Shaping a nanobody against a DUF3572 family protein

The surface this nanobody covers is mostly helical, a patch of leucines and other greasy side chains mixed with glutamines and charged groups. It belongs to a DUF3572 family protein from Alphaproteobacteria. Every structure here is a prediction, and every effect on binding is judged from those predictions rather than measured.

Target: MVSSFCAYSLIFFQGLISRMTQGSIKNSDEAETLALEVLQFVLADEVLQGRFMSITGITPIDFRQAVHEKEFLGGVLDFLLGNETDLLKFCEEYQIDPEQPSIARRLLPGYTNSD

Starting nanobody: QVQLVESGGGLVQAGGSLRLSCAASGNISALYEMGWYRQTPGSQRELVATIMMFYDSDAGNTNYVDSVKGRFTISGDNAKNTVYLQMSSLKPEDTAVYYCNLEDIIKPPGRDNNYWGQGTQVTVSS

Numbering runs sequentially along each chain, not by an antibody scheme. Mutations are always in the nanobody, and each round builds on the working design, the best so far.

What does A30->L + K107->T do? It is predicted to diminish binding sharply. In CDR1, A30 rests against the target's L43 and A44 and hydrogen bonds to Q40 through its backbone. Leucine keeps only A44, perhaps because its bulk pushes the loop away. Position 107 in CDR3 just grazes the target's L36 either way.

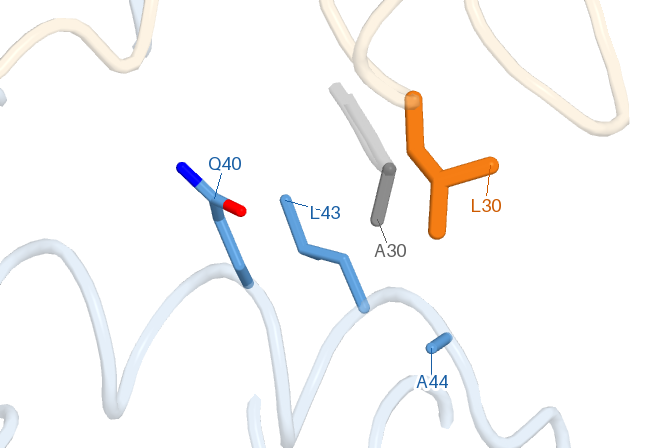
A30->L beside the target's Q40, L43 and A44, with the old side chain gray, the new one orange and target residues blue. The close-ups each come from a single predicted structure, whose polar contacts are dashed; the text follows the consensus of the predictions, so the two can differ.

How does Y55->K + I106->T fare? It ranks much worse. CDR2's Y55 lies across the target's A44, D45 and E46, bonding to the A44 backbone, whereas lysine merely brushes Q49. In CDR3, threonine gains a hydrogen bond to the target's Q40 but gives up isoleucine's hydrophobic contacts with L36 and L39. The pose shifts too.

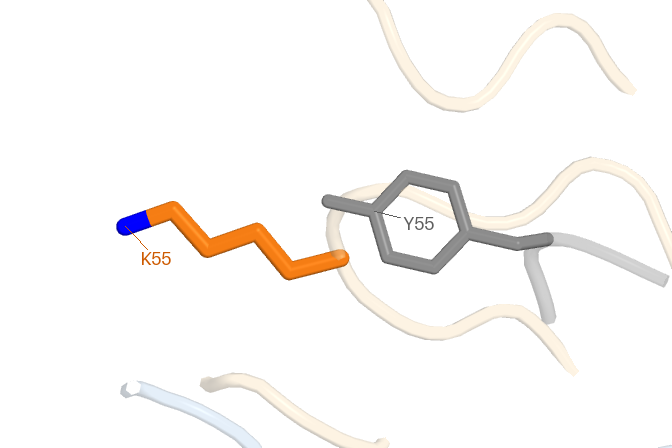
Y55->K, with the old binder laid onto the new pose and no target residue close enough to draw.

And F54->L + S57->Q, both in CDR2? This pair is predicted to improve binding and becomes the working design. Leucine keeps the target's Q49 and P60, trading M53 and F63 for L43. Glutamine hydrogen bonds to Q49, where the shorter serine had no steady contact. Either change could be responsible.

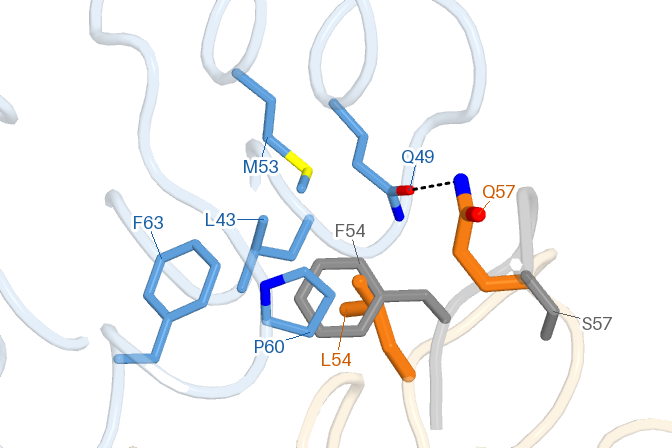
F54->L + S57->Q with the target's L43, Q49, M53, P60 and F63.

What happens with E33->F + L54->W? The variant is predicted to bind far worse. CDR1's E33 exchanges its salt bridge with the target's R64 for packing on I61 and R64. Tryptophan reaches the target's M53 but loses L43, and neighboring Y55 loses a backbone hydrogen bond to Q49, suggesting that the big ring disturbs CDR2.

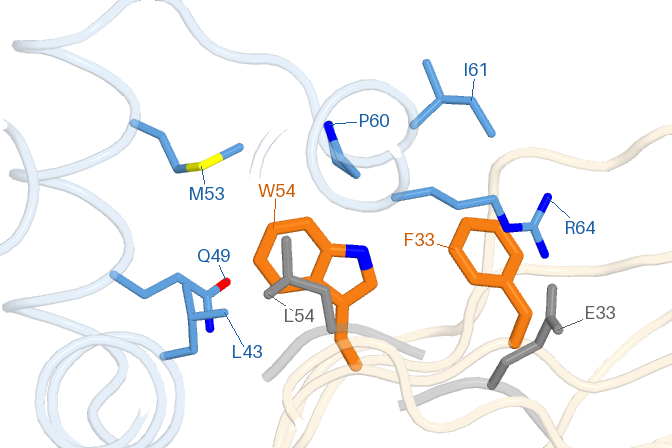
E33->F + L54->W among the target's L43, Q49, M53, P60, I61 and R64.

What about S29->L + D56->G? It is predicted to boost binding, and both mutations are carried forward. In CDR1, leucine settles against the target's Q40, which serine only skimmed. In CDR2, glycine removes a negative charge next to the target's E46, plausibly relieving repulsion. The binder's I106 also regains the target's L36, lost in the last accepted round.

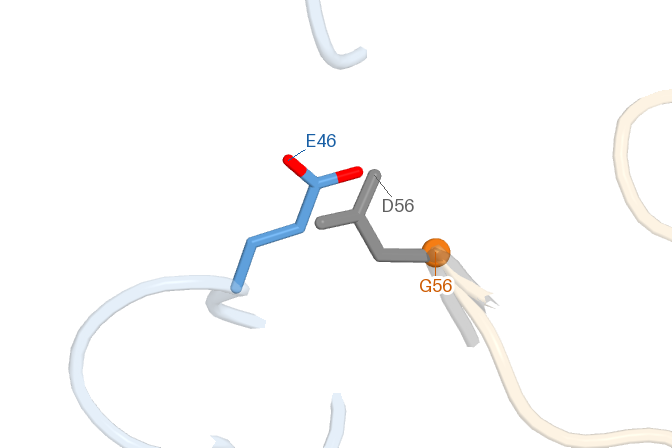
D56->G near the target's E46, with the old binder laid onto the new pose.

Where does L31->R + L54->T + Y55->F lead? To a much worse ranking, with no reliable pose to inspect. The mutations put a charge where CDR1's L31 meets the target's L43 and F63, shrink a hydrophobic contact at 54 and remove tyrosine's hydroxyl. Their effects cannot be separated.

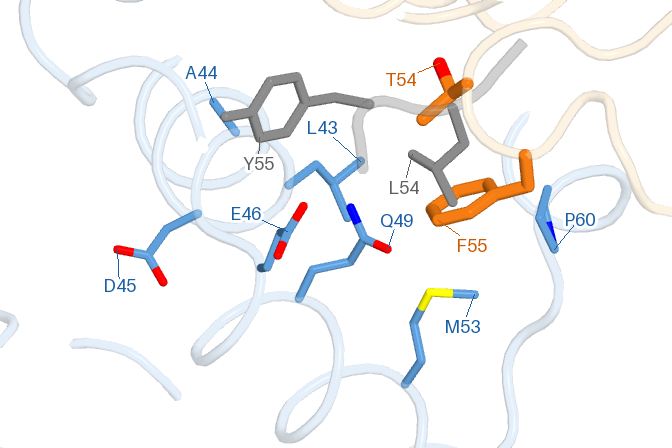
L54->T + Y55->F laid onto the earlier design's pose, near the target's L43, A44, E46, Q49, M53 and P60.

How does CDR1 take L29->I + A30->Q? The pair is predicted to impair binding. Isoleucine loses leucine's steady contact with the target's Q40. Glutamine touches Q40, L43 and A44, but the backbone hydrogen bond disappears, as it did with leucine at 30. The pose moves, bringing the binder's K107 near the like-charged R64 of the target.

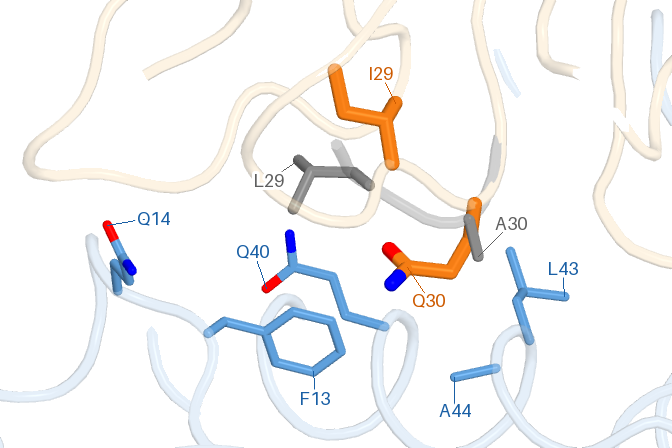
L29->I + A30->Q with the target's Q40, L43 and A44.

What comes of Q57->E + I106->K? It is predicted to be very harmful. Glutamate loses the hydrogen bond to the target's Q49. Lysine, like threonine earlier, bonds to the target's Q40 but abandons L36 and L39, and again the pose shifts. A polar bond seems a poor exchange for covering those leucines.

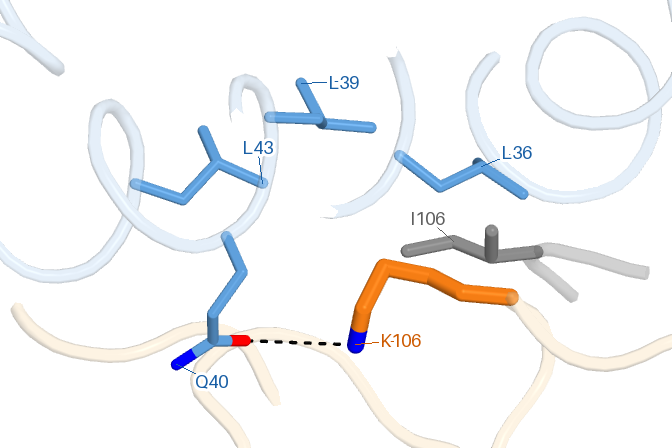
I106->K beside the target's L36, L39, Q40 and L43.

How about L31->F + Y55->N? This ranks worse. Phenylalanine keeps the target's L43 and F63 and adds P60. Asparagine bonds to the target's L43 backbone but no longer covers E46 or bonds to Q49. The binder's L54, Q57 and I106 lose contacts too, so the cost may be spread across the interface.

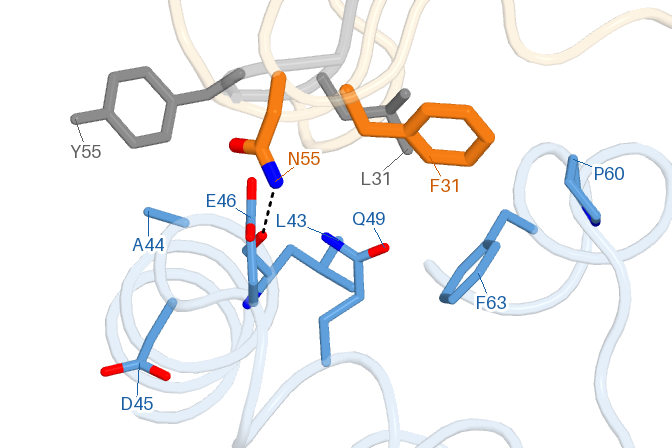
L31->F + Y55->N with the target's L43, A44, E46, Q49, P60 and F63.

What if L29->S + L54->F + Q57->S restores those starting residues? It is predicted to diminish binding greatly. The serines give up the packing on the target's Q40 and the hydrogen bond to Q49. Phenylalanine adds the target's F63, but the binder's I105 loses it. Of the accepted mutations only G56 remains, and it apparently cannot sustain the gains alone.

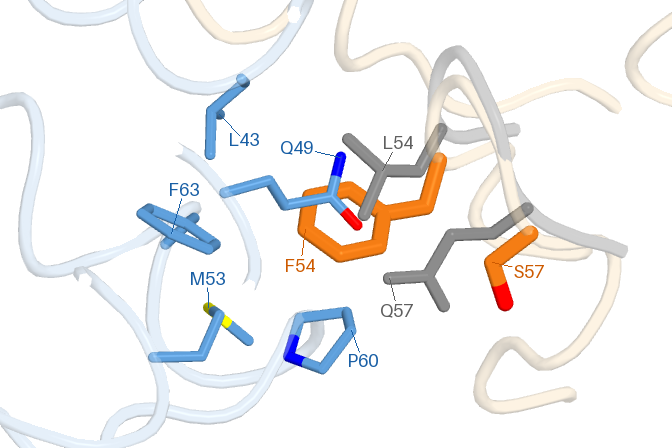
L54->F + Q57->S with the target's L43, Q49, M53, P60 and F63.

What is the effect of E33->V + L54->H? It ranks far worse. Valine cannot form a salt bridge and hardly reaches the target's R64. Leucine at 54, by now touching the target's L43, Q49, M53 and P60, gives way to a histidine that holds only P60. A polar ring probably suits this greasy spot poorly.

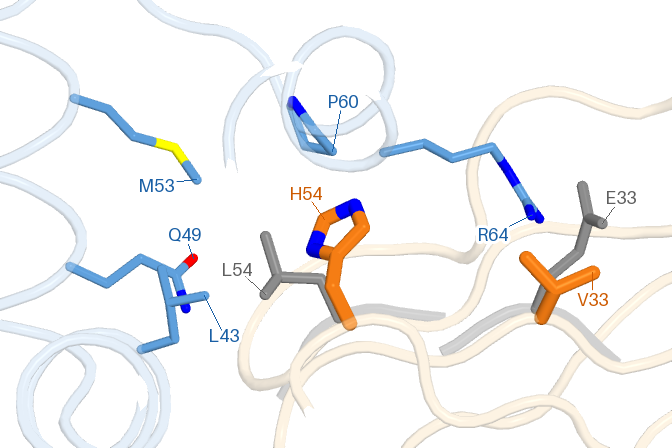
E33->V + L54->H near the target's L43, Q49, M53, P60 and R64.

And L29->P + Y55->G? The pair is predicted to impair binding. Proline makes only glancing contact with the target's Q40. Glycine preserves the backbone hydrogen bond to the target's Q49 but has no side chain to cover A44 and E46. Lost packing is the likely cost.

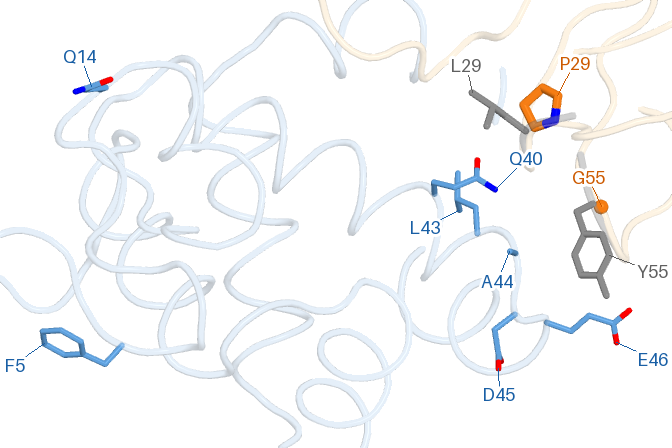
L29->P + Y55->G with the target's Q40, L43, A44, D45 and E46.

What does L31->I + M52->L + P108->L bring? It is predicted to be helpful and becomes the working design. Isoleucine keeps the target's L43 and F63. In CDR2, L52 sits against the target's P60, which methionine had come to touch only lightly. In CDR3, L108 reaches the target's L36 and E37, where proline had no steady contact. Broader hydrophobic coverage may explain the gain, though no mutation is tested alone.

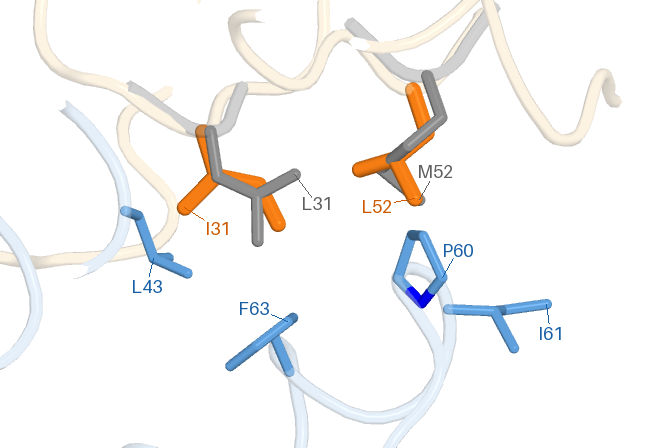
L31->I + M52->L beside the target's L43, P60, I61 and F63.

How does A30->Q + Y55->M + I105->D turn out? It ranks much worse, and no trustworthy pose emerges. Positions 30 and 55 have appeared in earlier setbacks. Aspartate also puts a charge where CDR3's I105 lies against the target's F63, R64 and V67, a largely hydrophobic site despite the arginine. Any of these could contribute.

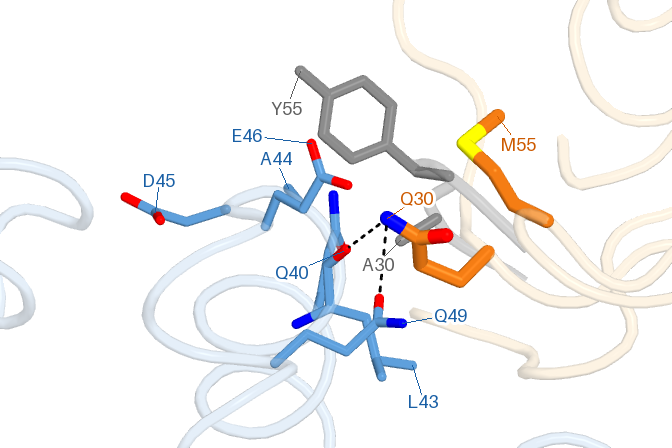
A30->Q + Y55->M with the target's Q40, L43, A44, D45, E46 and Q49.

What about E33->V + E103->I? This is predicted to be harmless but no better, so the working design stays. The glutamates, in CDR1 and CDR3, both lose their salt bridges to the target's R64, while the binder's L52 picks up the target's I61. The bridges look dispensable, which points to position 54 in the earlier setbacks involving E33.

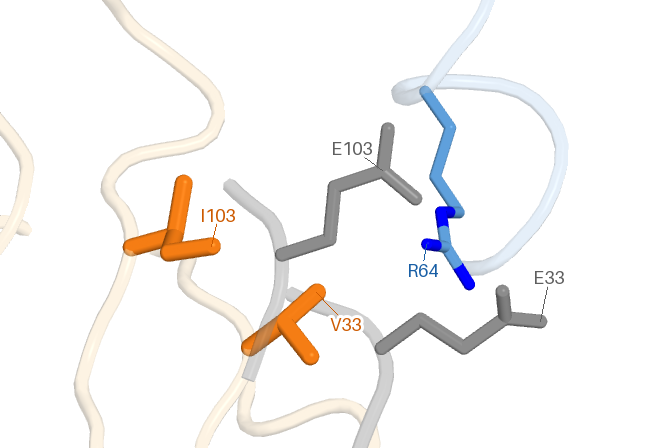
E33->V + E103->I near the target's R64.

How does I31->F + L52->V compare? It is predicted to bind far worse. Phenylalanine still meets the target's L43 and F63, but the binder's A30 loses its bond to Q40 and I105 loses F63, suggesting crowding. The shorter valine slips off the target's P60.

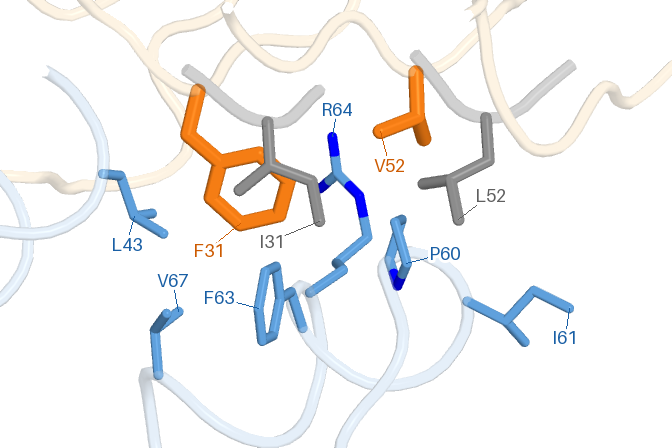
I31->F + L52->V with the target's L43, P60, I61 and F63.

What follows from L52->V + Y55->H + E103->A? It ranks about the same and is not kept. Valine now reaches the target's P60, making F31 the likelier culprit in the previous round. Histidine leaves the target's E46 but packs on A44, bonds to its backbone and retains the Q49 bond. Losing the E103 salt bridge again shows no clear cost.

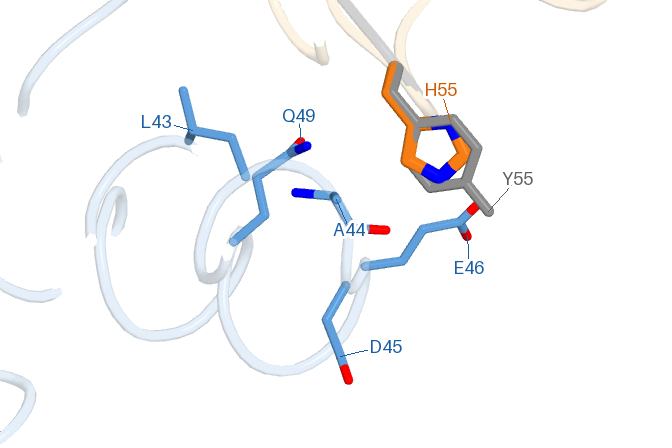
Y55->H beside the target's L43, A44, D45, E46 and Q49.

And L54->M + Q57->Y? Predicted binding is essentially unchanged, so the working design stays. Flexible methionine keeps leucine's contacts and adds the target's F63. Tyrosine replaces the hydrogen bond to the target's Q49 with packing on Q49 and P60, while the binder's I31 loses L43. The trades appear to balance.

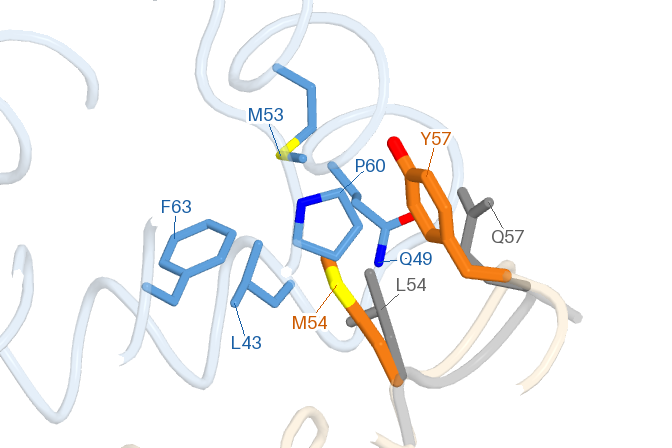
L54->M + Q57->Y near the target's L43, Q49, M53, P60 and F63, with the old binder laid onto the new pose.

The best design carries S29->L + L31->I + M52->L + F54->L + D56->G + S57->Q + P108->L. It ranks far better than the start, with a confidently predicted interface.

Final nanobody: QVQLVESGGGLVQAGGSLRLSCAASGNILAIYEMGWYRQTPGSQRELVATILMLYGQDAGNTNYVDSVKGRFTISGDNAKNTVYLQMSSLKPEDTAVYYCNLEDIIKLPGRDNNYWGQGTQVTVSS

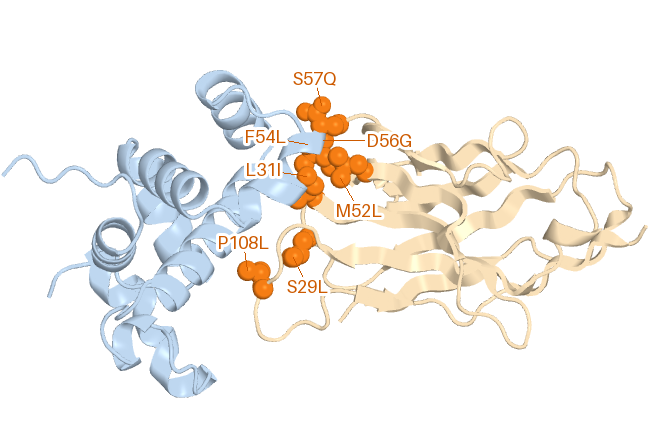
The final complex, with the target pale blue, the binder pale orange and side chains that differ from the start as orange spheres.

What does this target want? The predictions favor aliphatic side chains over its hydrophobic patch: isoleucine or leucine at binder position 31 against the target's L43 and F63, leucine or methionine at 54 against L43, M53 and P60, and leucine or valine at 52 against P60. In CDR3, they favor I105 on the target's F63 and V67, I106 on L36 and L39, and L108 on L36 and E37.

Around the rim, they favor L29 and a small A30 at the target's Q40, tyrosine or histidine at 55 over A44, an uncharged glycine at 56 near E46, and glutamine or tyrosine at 57 against Q49. Salt bridges to the target's R64 appear optional. Since the mutations came in groups, each preference is an inference, as are the things to avoid: bulk at 30, aromatic rings at 31 and 54, and polar or charged replacements at 31, 54, 105 and 106.